# A nanobody against plasmid maintenance system killer protein

The nanobody covers a surface of plasmid maintenance system killer protein formed by a strand near the amino terminus, neighboring helices and their connecting loops. Exposed backbone and hydrophobic side chains lie there among polar and charged groups.

Target sequence: MQLKFVTNYLYLLFTDPYFQDKQIGIKATGAYRLIVNYLLSVHRISDLYQASFLNLSQCNDGSGHYSITVNSKCNLIIQIENEQIVLHRLDLQDHQK

Starting nanobody: EVQLVESGGGLVQPGGSLTLSCAASGSDFSIVIMAWYRQAPGKKRELVAGIASNGSTRYMDSVKGRFTISRDNAKNSVYLQMNSLRAEDTAVYYCAAVALIPPEPLIINSYWGQGTLVTVSS

Here is the predicted structure of the unmutated complex.
Amino acid sequence: MQLKFVTNYLYLLFTDPYFQDKQIGIKATGAYRLIVNYLLSVHRISDLYQASFLNLSQCNDGSGHYSITVNSKCNLIIQIENEQIVLHRLDLQDHQK
Amino acid sequence: EVQLVESGGGLVQPGGSLTLSCAASGSDFSIVIMAWYRQAPGKKRELVAGIASNGSTRYMDSVKGRFTISRDNAKNSVYLQMNSLRAEDTAVYYCAAVALIPPEPLIINSYWGQGTLVTVSS
């Protein structure tokens, strides 16, 4: 599957094994890379919706974007287009309250 | 376009070894990562090992210490040395190349070989 990274940060986080973001930590970085590797292996967009381990869900902001769970505190926001997945950002989620 | 040619699969006994080879060819591409994926019947295709152009490697946990990925940048080739093979390693193994798509920055695509079958059985 073709991927577009909206930012150089997302691109380097995947392609550069020495690039680290201490704010998200090593576990989230590893999970992000596994998710991106999976997205590259997807042949059809329909298979993406069947991958339950992604916890793929629509964002509630009217954008039409989707959220993939990276870990308990971090989500990857994507846009699904014809034959392309656009990686927009990592959202750091604090537990509410 | 990137074209990938795989070789080296076959039937091997548990504890045995195999070397998979893959050569990438084509024009006007910049390969960022070369990798091996595998897919067993009824399972998802999964990353086995990857190697970046600077030589940095990553492995799935179940193959660490048993498999070694290497590359020859002059030939645009990648190799997977598989040692201490187990029945669970039985799968179709796919060579993959992750390349930049000119002219757009930050767009990558994956290119895939046809796959080579590895069967680990006594």

Numbering runs sequentially along each chain and follows no antibody scheme. All structures, and all verdicts on whether binding rises, falls or holds steady, are computed rather than measured.

The binder's CDR3 loop pairs with the target strand, while CDR1, CDR2 and the framework touch the surrounding surface. Each variant is built on and compared with the baseline, the best design so far.

## 1. I101T, I108L, S110D

What happens when these three CDR3 swaps come together?

Prediction: The variant is a poorer predicted binder and cannot be placed reliably. In the baseline, binder I101 touches target Q2, I108 nestles among target L3, F5, F14 and L40, and S110 hydrogen-bonds to the backbone of target M1 and L40. Any of the swaps could be responsible.

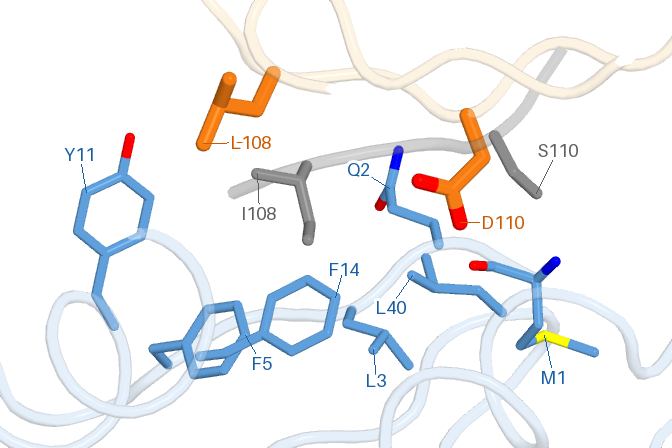
I108L and S110D overlaid on the baseline pose near target M1, L3, F5, F14 and L40, with old side chains gray, new ones orange and target residues blue. Each close-up shows one of several predicted models, with close polar atoms joined by dashes; some don't hold up in repeat predictions, and the text doesn't count them.

## 2. N54M, L106W, I107Q

How does a CDR2 methionine combine with tryptophan and glutamine in CDR3?

Prediction: They make a poorer predicted binder, with an uncertain pose. Baseline L106 lies against target F5, T7, N8 and Y11, and I107 against target Q2 and K4. Binder N54 has no steady contact, so the added bulk and polarity in CDR3 are the likelier causes.

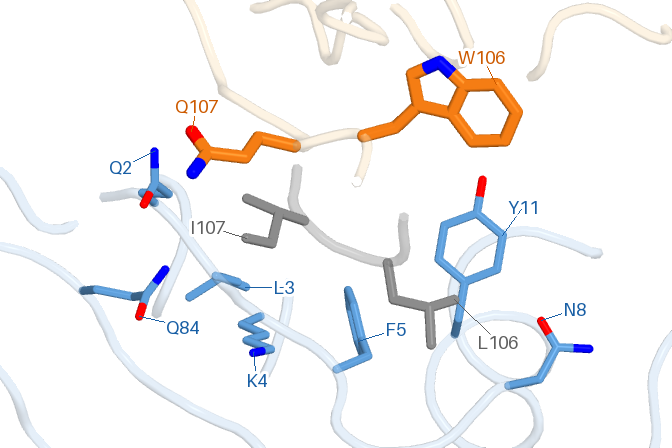
L106W and I107Q overlaid on the baseline pose near target Q2, K4, F5 and Y11.

## 3. L106D, I107F, I108V

What if three consecutive CDR3 residues change?

Prediction: A poorer predicted binder results. Baseline L106 and I108 form backbone hydrogen bonds with target F5 and L3, respectively. Aspartate's charge and valine's shorter reach may weaken the packing around those bonds, though no dependable pose confirms this.

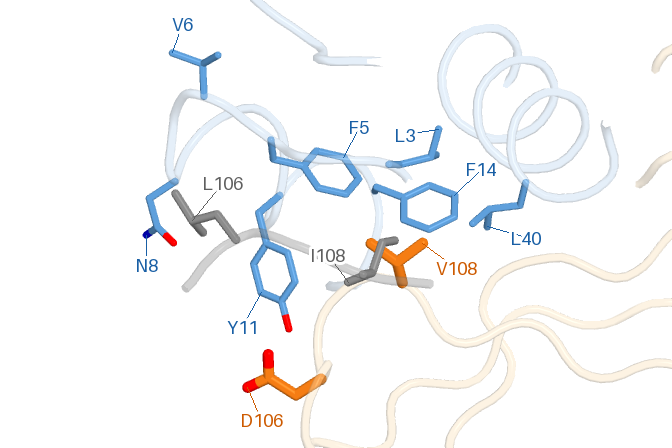
I108V and L106D beside target L3, F5, Y11, F14 and L40.

## 4. I107E

Does glutamate suit this CDR3 position?

Prediction: This variant is a poorer predicted binder, and its placement is unclear. Glutamate could in principle pair with target K4, but isoleucine's packing against target Q2 and K4, or its preference for strand conformations, apparently matters more.

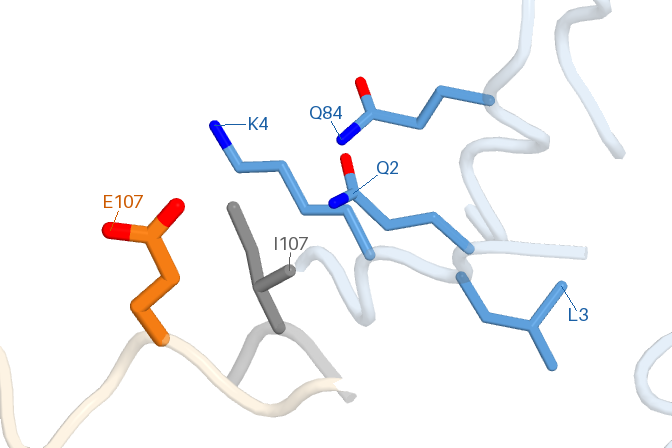
I107E overlaid on the baseline pose near target Q2 and K4.

## 5. S110Y

What does an aromatic ring do late in CDR3?

Prediction: It gives a poorer predicted binder with no settled pose. Binder S110 sits close to the backbone of target M1 and L40, hydrogen-bonding to both, and a rigid ring may fit badly there.

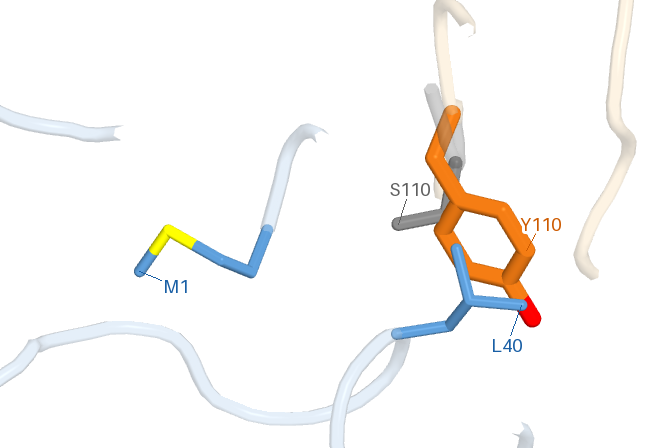
S110Y overlaid on the baseline pose near target M1 and L40.

## 6. I108S

How does serine compare with isoleucine in this part of CDR3?

Prediction: Serine yields a poorer predicted binder. The new geometry is uncertain, but a small polar side chain probably cannot fill the hydrophobic space that binder I108 occupies among target L3, F5, F14 and L40.

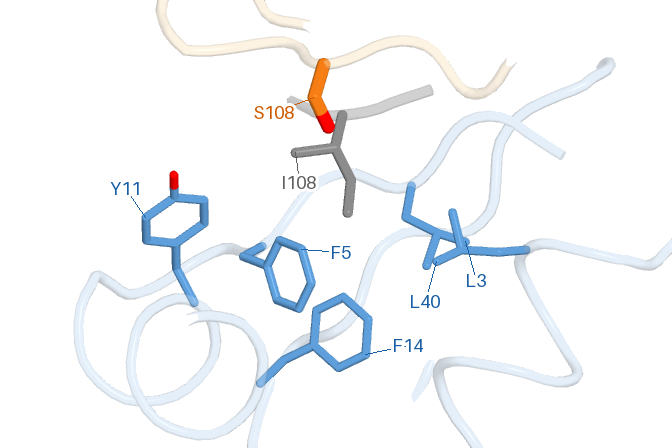
I108S overlaid on the baseline pose near target L3, F5, F14 and L40.

## 7. N109L

What follows when a CDR3 amide becomes a hydrocarbon?

Prediction: The design becomes a poorer predicted binder, lacking a reliable pose. Binder N109 touches target Q2 and hydrogen-bonds to its backbone. Leucine may be ill suited to these polar surroundings.

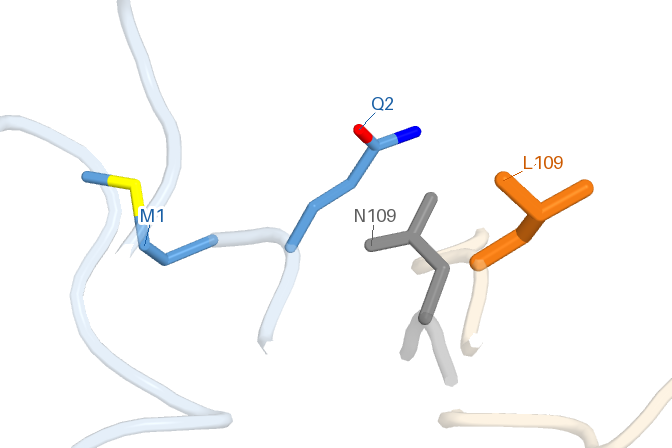
N109L beside target M1 and Q2.

## 8. L106E

How does an acid fare in place of this CDR3 leucine?

Prediction: The swap produces a poorer predicted binder, so the starting design remains the baseline. Binder L106 rests against target F5 and Y11, where burying a carboxylate would probably be costly. The variant's own contacts are unresolved.

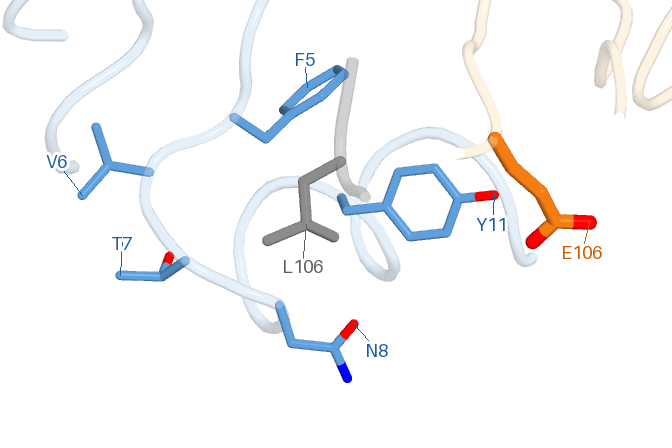
L106E overlaid on the baseline pose near target F5, T7, N8 and Y11.

## 9. N109R

What does arginine do at this CDR3 position?

Prediction: It makes a far better predicted binder and becomes the baseline. Binder R109 still touches target Q2, though asparagine's hydrogen bond is gone. Framework K44 and R45 gain contacts with target Y38 and S41, respectively, and binder S110 pairs its backbone with that of target M1. A long, positive side chain may help the whole interface settle.

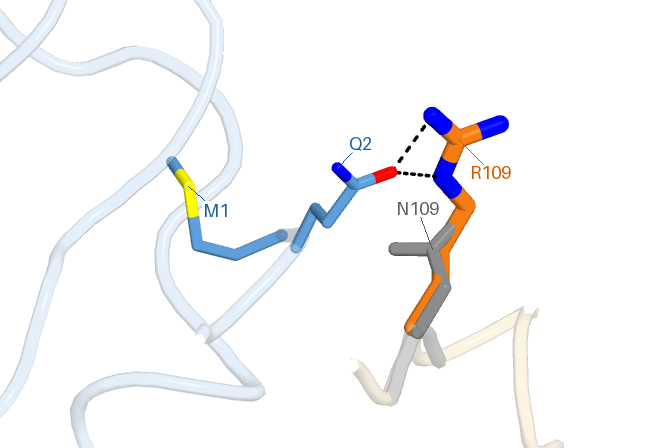
N109R beside target M1 and Q2.

## 10. S56G, P105E, S110R

What comes of a CDR2 glycine and two new CDR3 charges?

Prediction: This is a better predicted binder, and all three swaps carry forward. Binder R110 trades serine's bonds to the target backbone for a hydrogen bond with target N37, still leaning on target L40. Binder G56 grazes target P17 and Y18, while E105 has no steady partner.

Elsewhere, binder V32 and A52 gain packing against target T15 and P17, and binder N54 hydrogen-bonds to target D16. Framework Y37 and K44 lose contacts. No single swap can be credited.

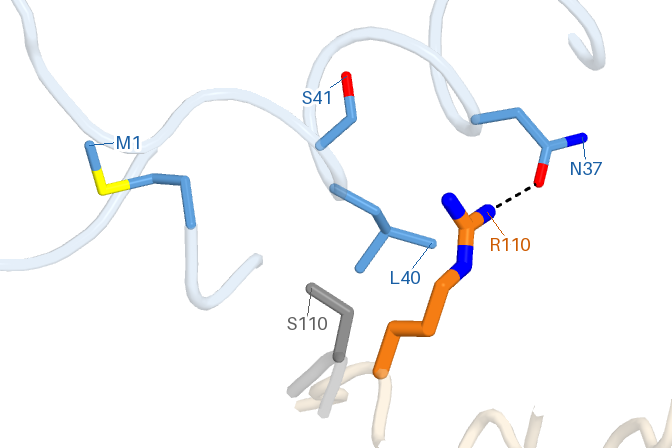
S110R beside target M1, N37, L40 and S41.

## 11. L100V, I108H, R110F

How does CDR3 respond to a shorter side chain and two rings?

Prediction: The variant is a far poorer predicted binder, with no trustworthy pose. Valine may reach target Y11 less well, histidine brings polarity to the hydrophobic site of binder I108, and phenylalanine cannot reproduce arginine's hydrogen bond to target N37. Their separate effects are unknown.

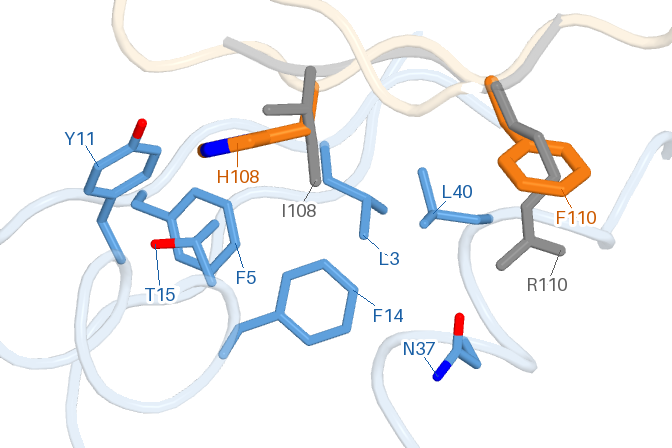
I108H and R110F overlaid on the baseline pose near target L3, F5, F14, N37 and L40.

## 12. N54M, G55L, L100V

What if CDR2 turns more hydrophobic while a CDR3 leucine shrinks?

Prediction: A much poorer predicted binder emerges. Binder M54 loses asparagine's hydrogen bond to target D16 and its packing against target Y18. Binder L55 only brushes that tyrosine, as glycine does, and V100 keeps contact with target Y11. The loss at 54 is a plausible cause, although replacing glycine could also strain the loop.

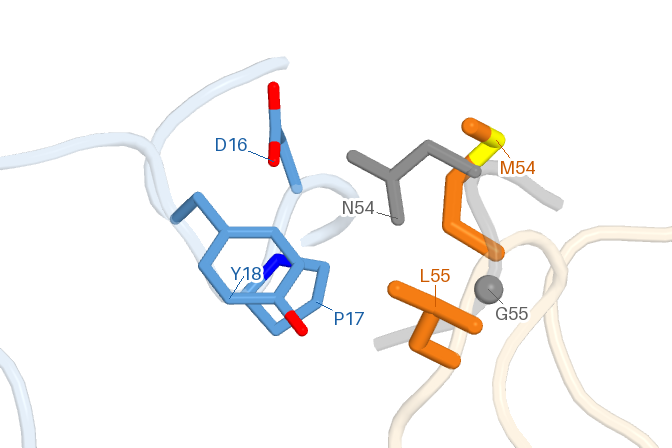
N54M and G55L beside target D16, P17 and Y18.

## 13. N54R, V98T, I107Y

How does a CDR2 arginine fare alongside two CDR3 hydroxyls?

Prediction: Together they give a far poorer predicted binder. Despite its positive charge, binder R54 holds neither target D16 nor Y18. Binder T98 retains light contact with target F14 and L40, and Y107 keeps target Q2 and K4 while adding Q84. Suspicion again falls on position 54, without isolating it.

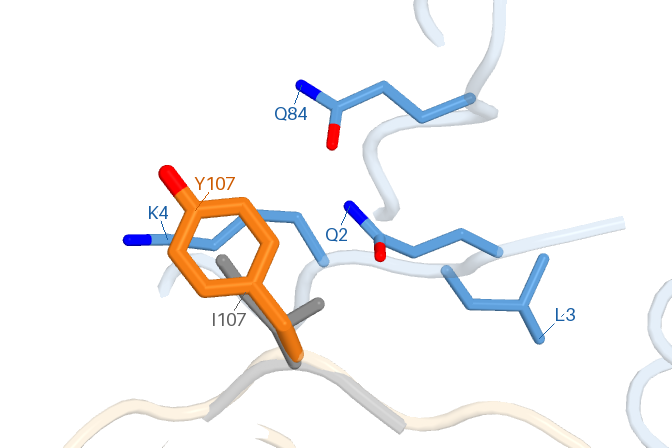
I107Y beside target Q2, K4 and Q84.

## 14. V32I, R58K, R110L

What does one swap in each CDR do?

Prediction: The result is a poorer predicted binder. Binder I32 touches target Y11 as well as T15, while K58 drops a faint contact with target L34. Binder L110 lies against target L40 and S41 but loses the hydrogen bond to N37. The extra packing may not repay that loss.

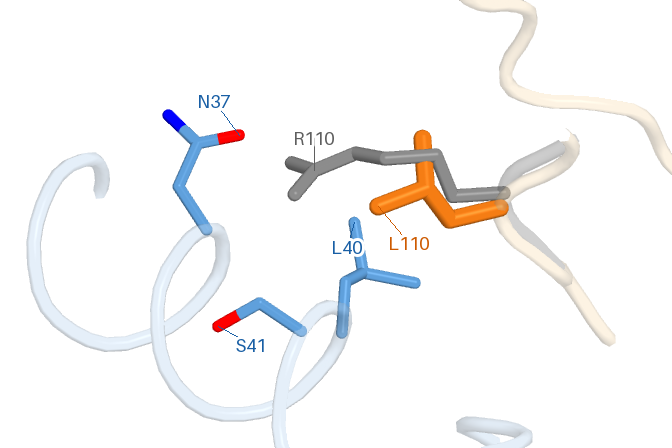
R110L beside target N37, L40 and S41.

## 15. R109K

Does it matter which basic residue occupies this CDR3 position?

Prediction: Lysine gives a comparable predicted binder, and the baseline keeps arginine. Binder K109 leaves target Q2 and skims target L40, which binder R110 no longer packs against. Length or positive charge may count for more at 109 than any particular contact.

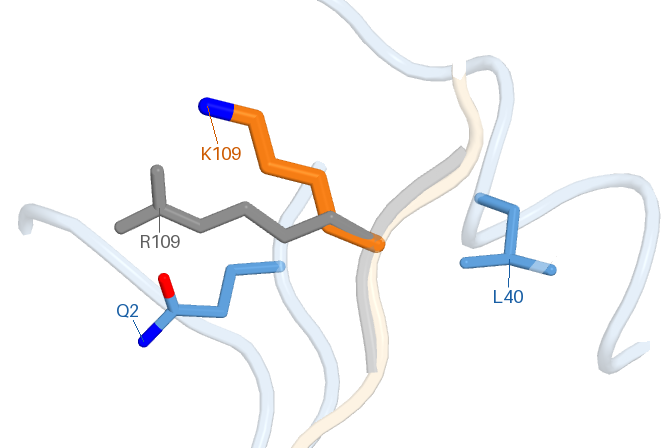
R109K beside target Q2 and L40.

## 16. N54M, L106I, R109T

What happens with methionine in CDR2 and two beta-branched residues in CDR3?

Prediction: This variant is a far poorer predicted binder and has no reliable placement. It removes the amide that bonds to target D16, reshapes the side chain against target F5 and Y11, and removes the charge beside target Q2. Each could contribute.

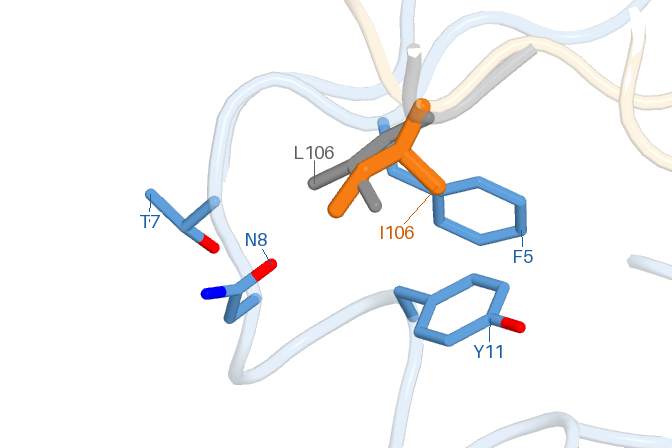
L106I beside target F5, T7, N8 and Y11.

## 17. P102D

What is the effect of exchanging a CDR3 proline for aspartate?

Prediction: The swap yields a better predicted binder and joins the baseline. Neither residue touches the target steadily, but binder E105 gains a salt bridge with target K4. Removing proline's constraint may let the loop position that glutamate.

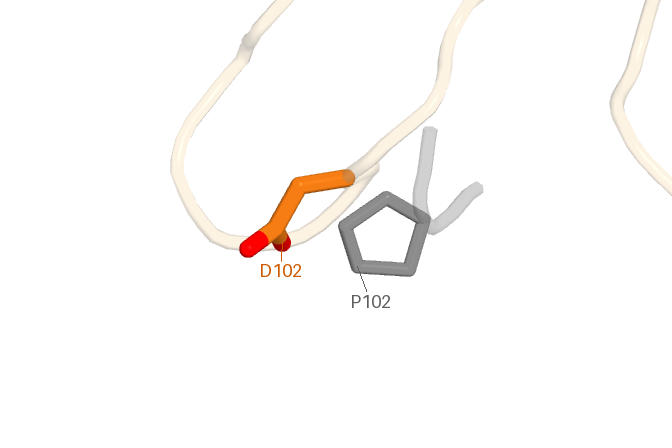
P102D, with no target residue near enough to draw.

## 18. R58Y

How does tyrosine compare with arginine in CDR2?

Prediction: The two are similar predicted binders, so arginine stays. Binder Y58 exchanges glancing contacts with target R33 and N37 for packing against target P17, apparently an even trade.

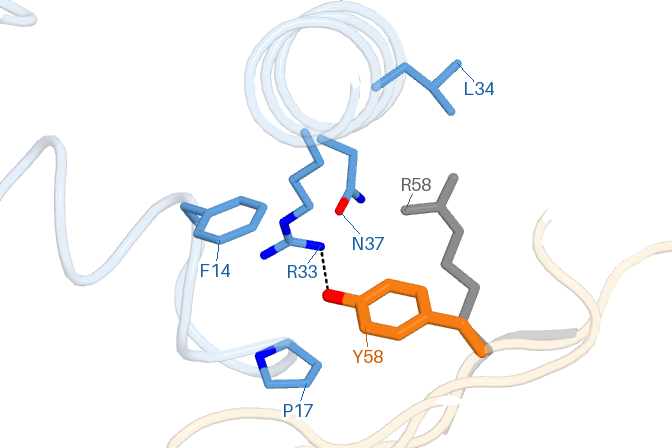
R58Y beside target P17, R33 and N37.

## What does this target want from a binder?

The best design overall: EVQLVESGGGLVQPGGSLTLSCAASGSDFSIVIMAWYRQAPGKKRELVAGIASNGGTRYMDSVKGRFTISRDNAKNSVYLQMNSLRAEDTAVYYCAAVALIDPEELIIRRYWGQGTLVTVSS

It carries S56G, P102D, P105E, N109R and S110R, and is a far better predicted binder than the start, with a confidently modelled interface.

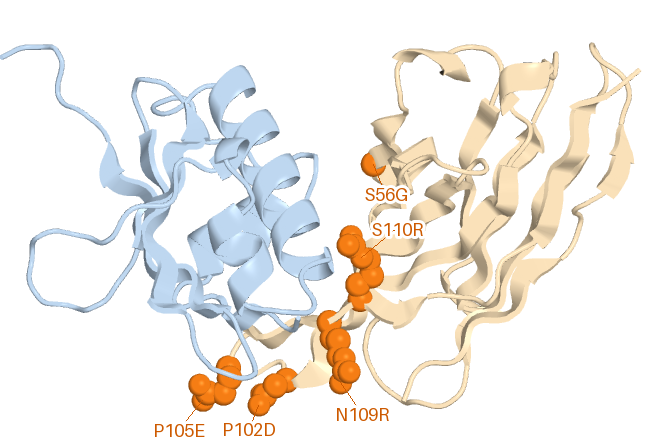
The final complex, with the target pale blue, the binder pale orange and side chains changed from the start as orange spheres.

The predictions favor a hydrophobic CDR3 stretch paired with the target strand: binder L106 against target F5 and Y11, I107 across target Q2 and K4, and I108 among target L3, F5, F14 and L40. Binder I33 and L100 add packing against target F14 and Y11.

Around this core they favor a long, basic residue at binder 109, and aspartate over proline at 102, with E105 reaching target K4. Combined swaps also suggest keeping the hydrogen bonds from binder R110 to target N37 and from binder N54 to target D16. Binder position 58 accepts arginine or tyrosine.

On the binder, the predictions disfavor acids at 106 or 107, a small polar residue at 108, leucine at 109 and an aromatic ring at 110.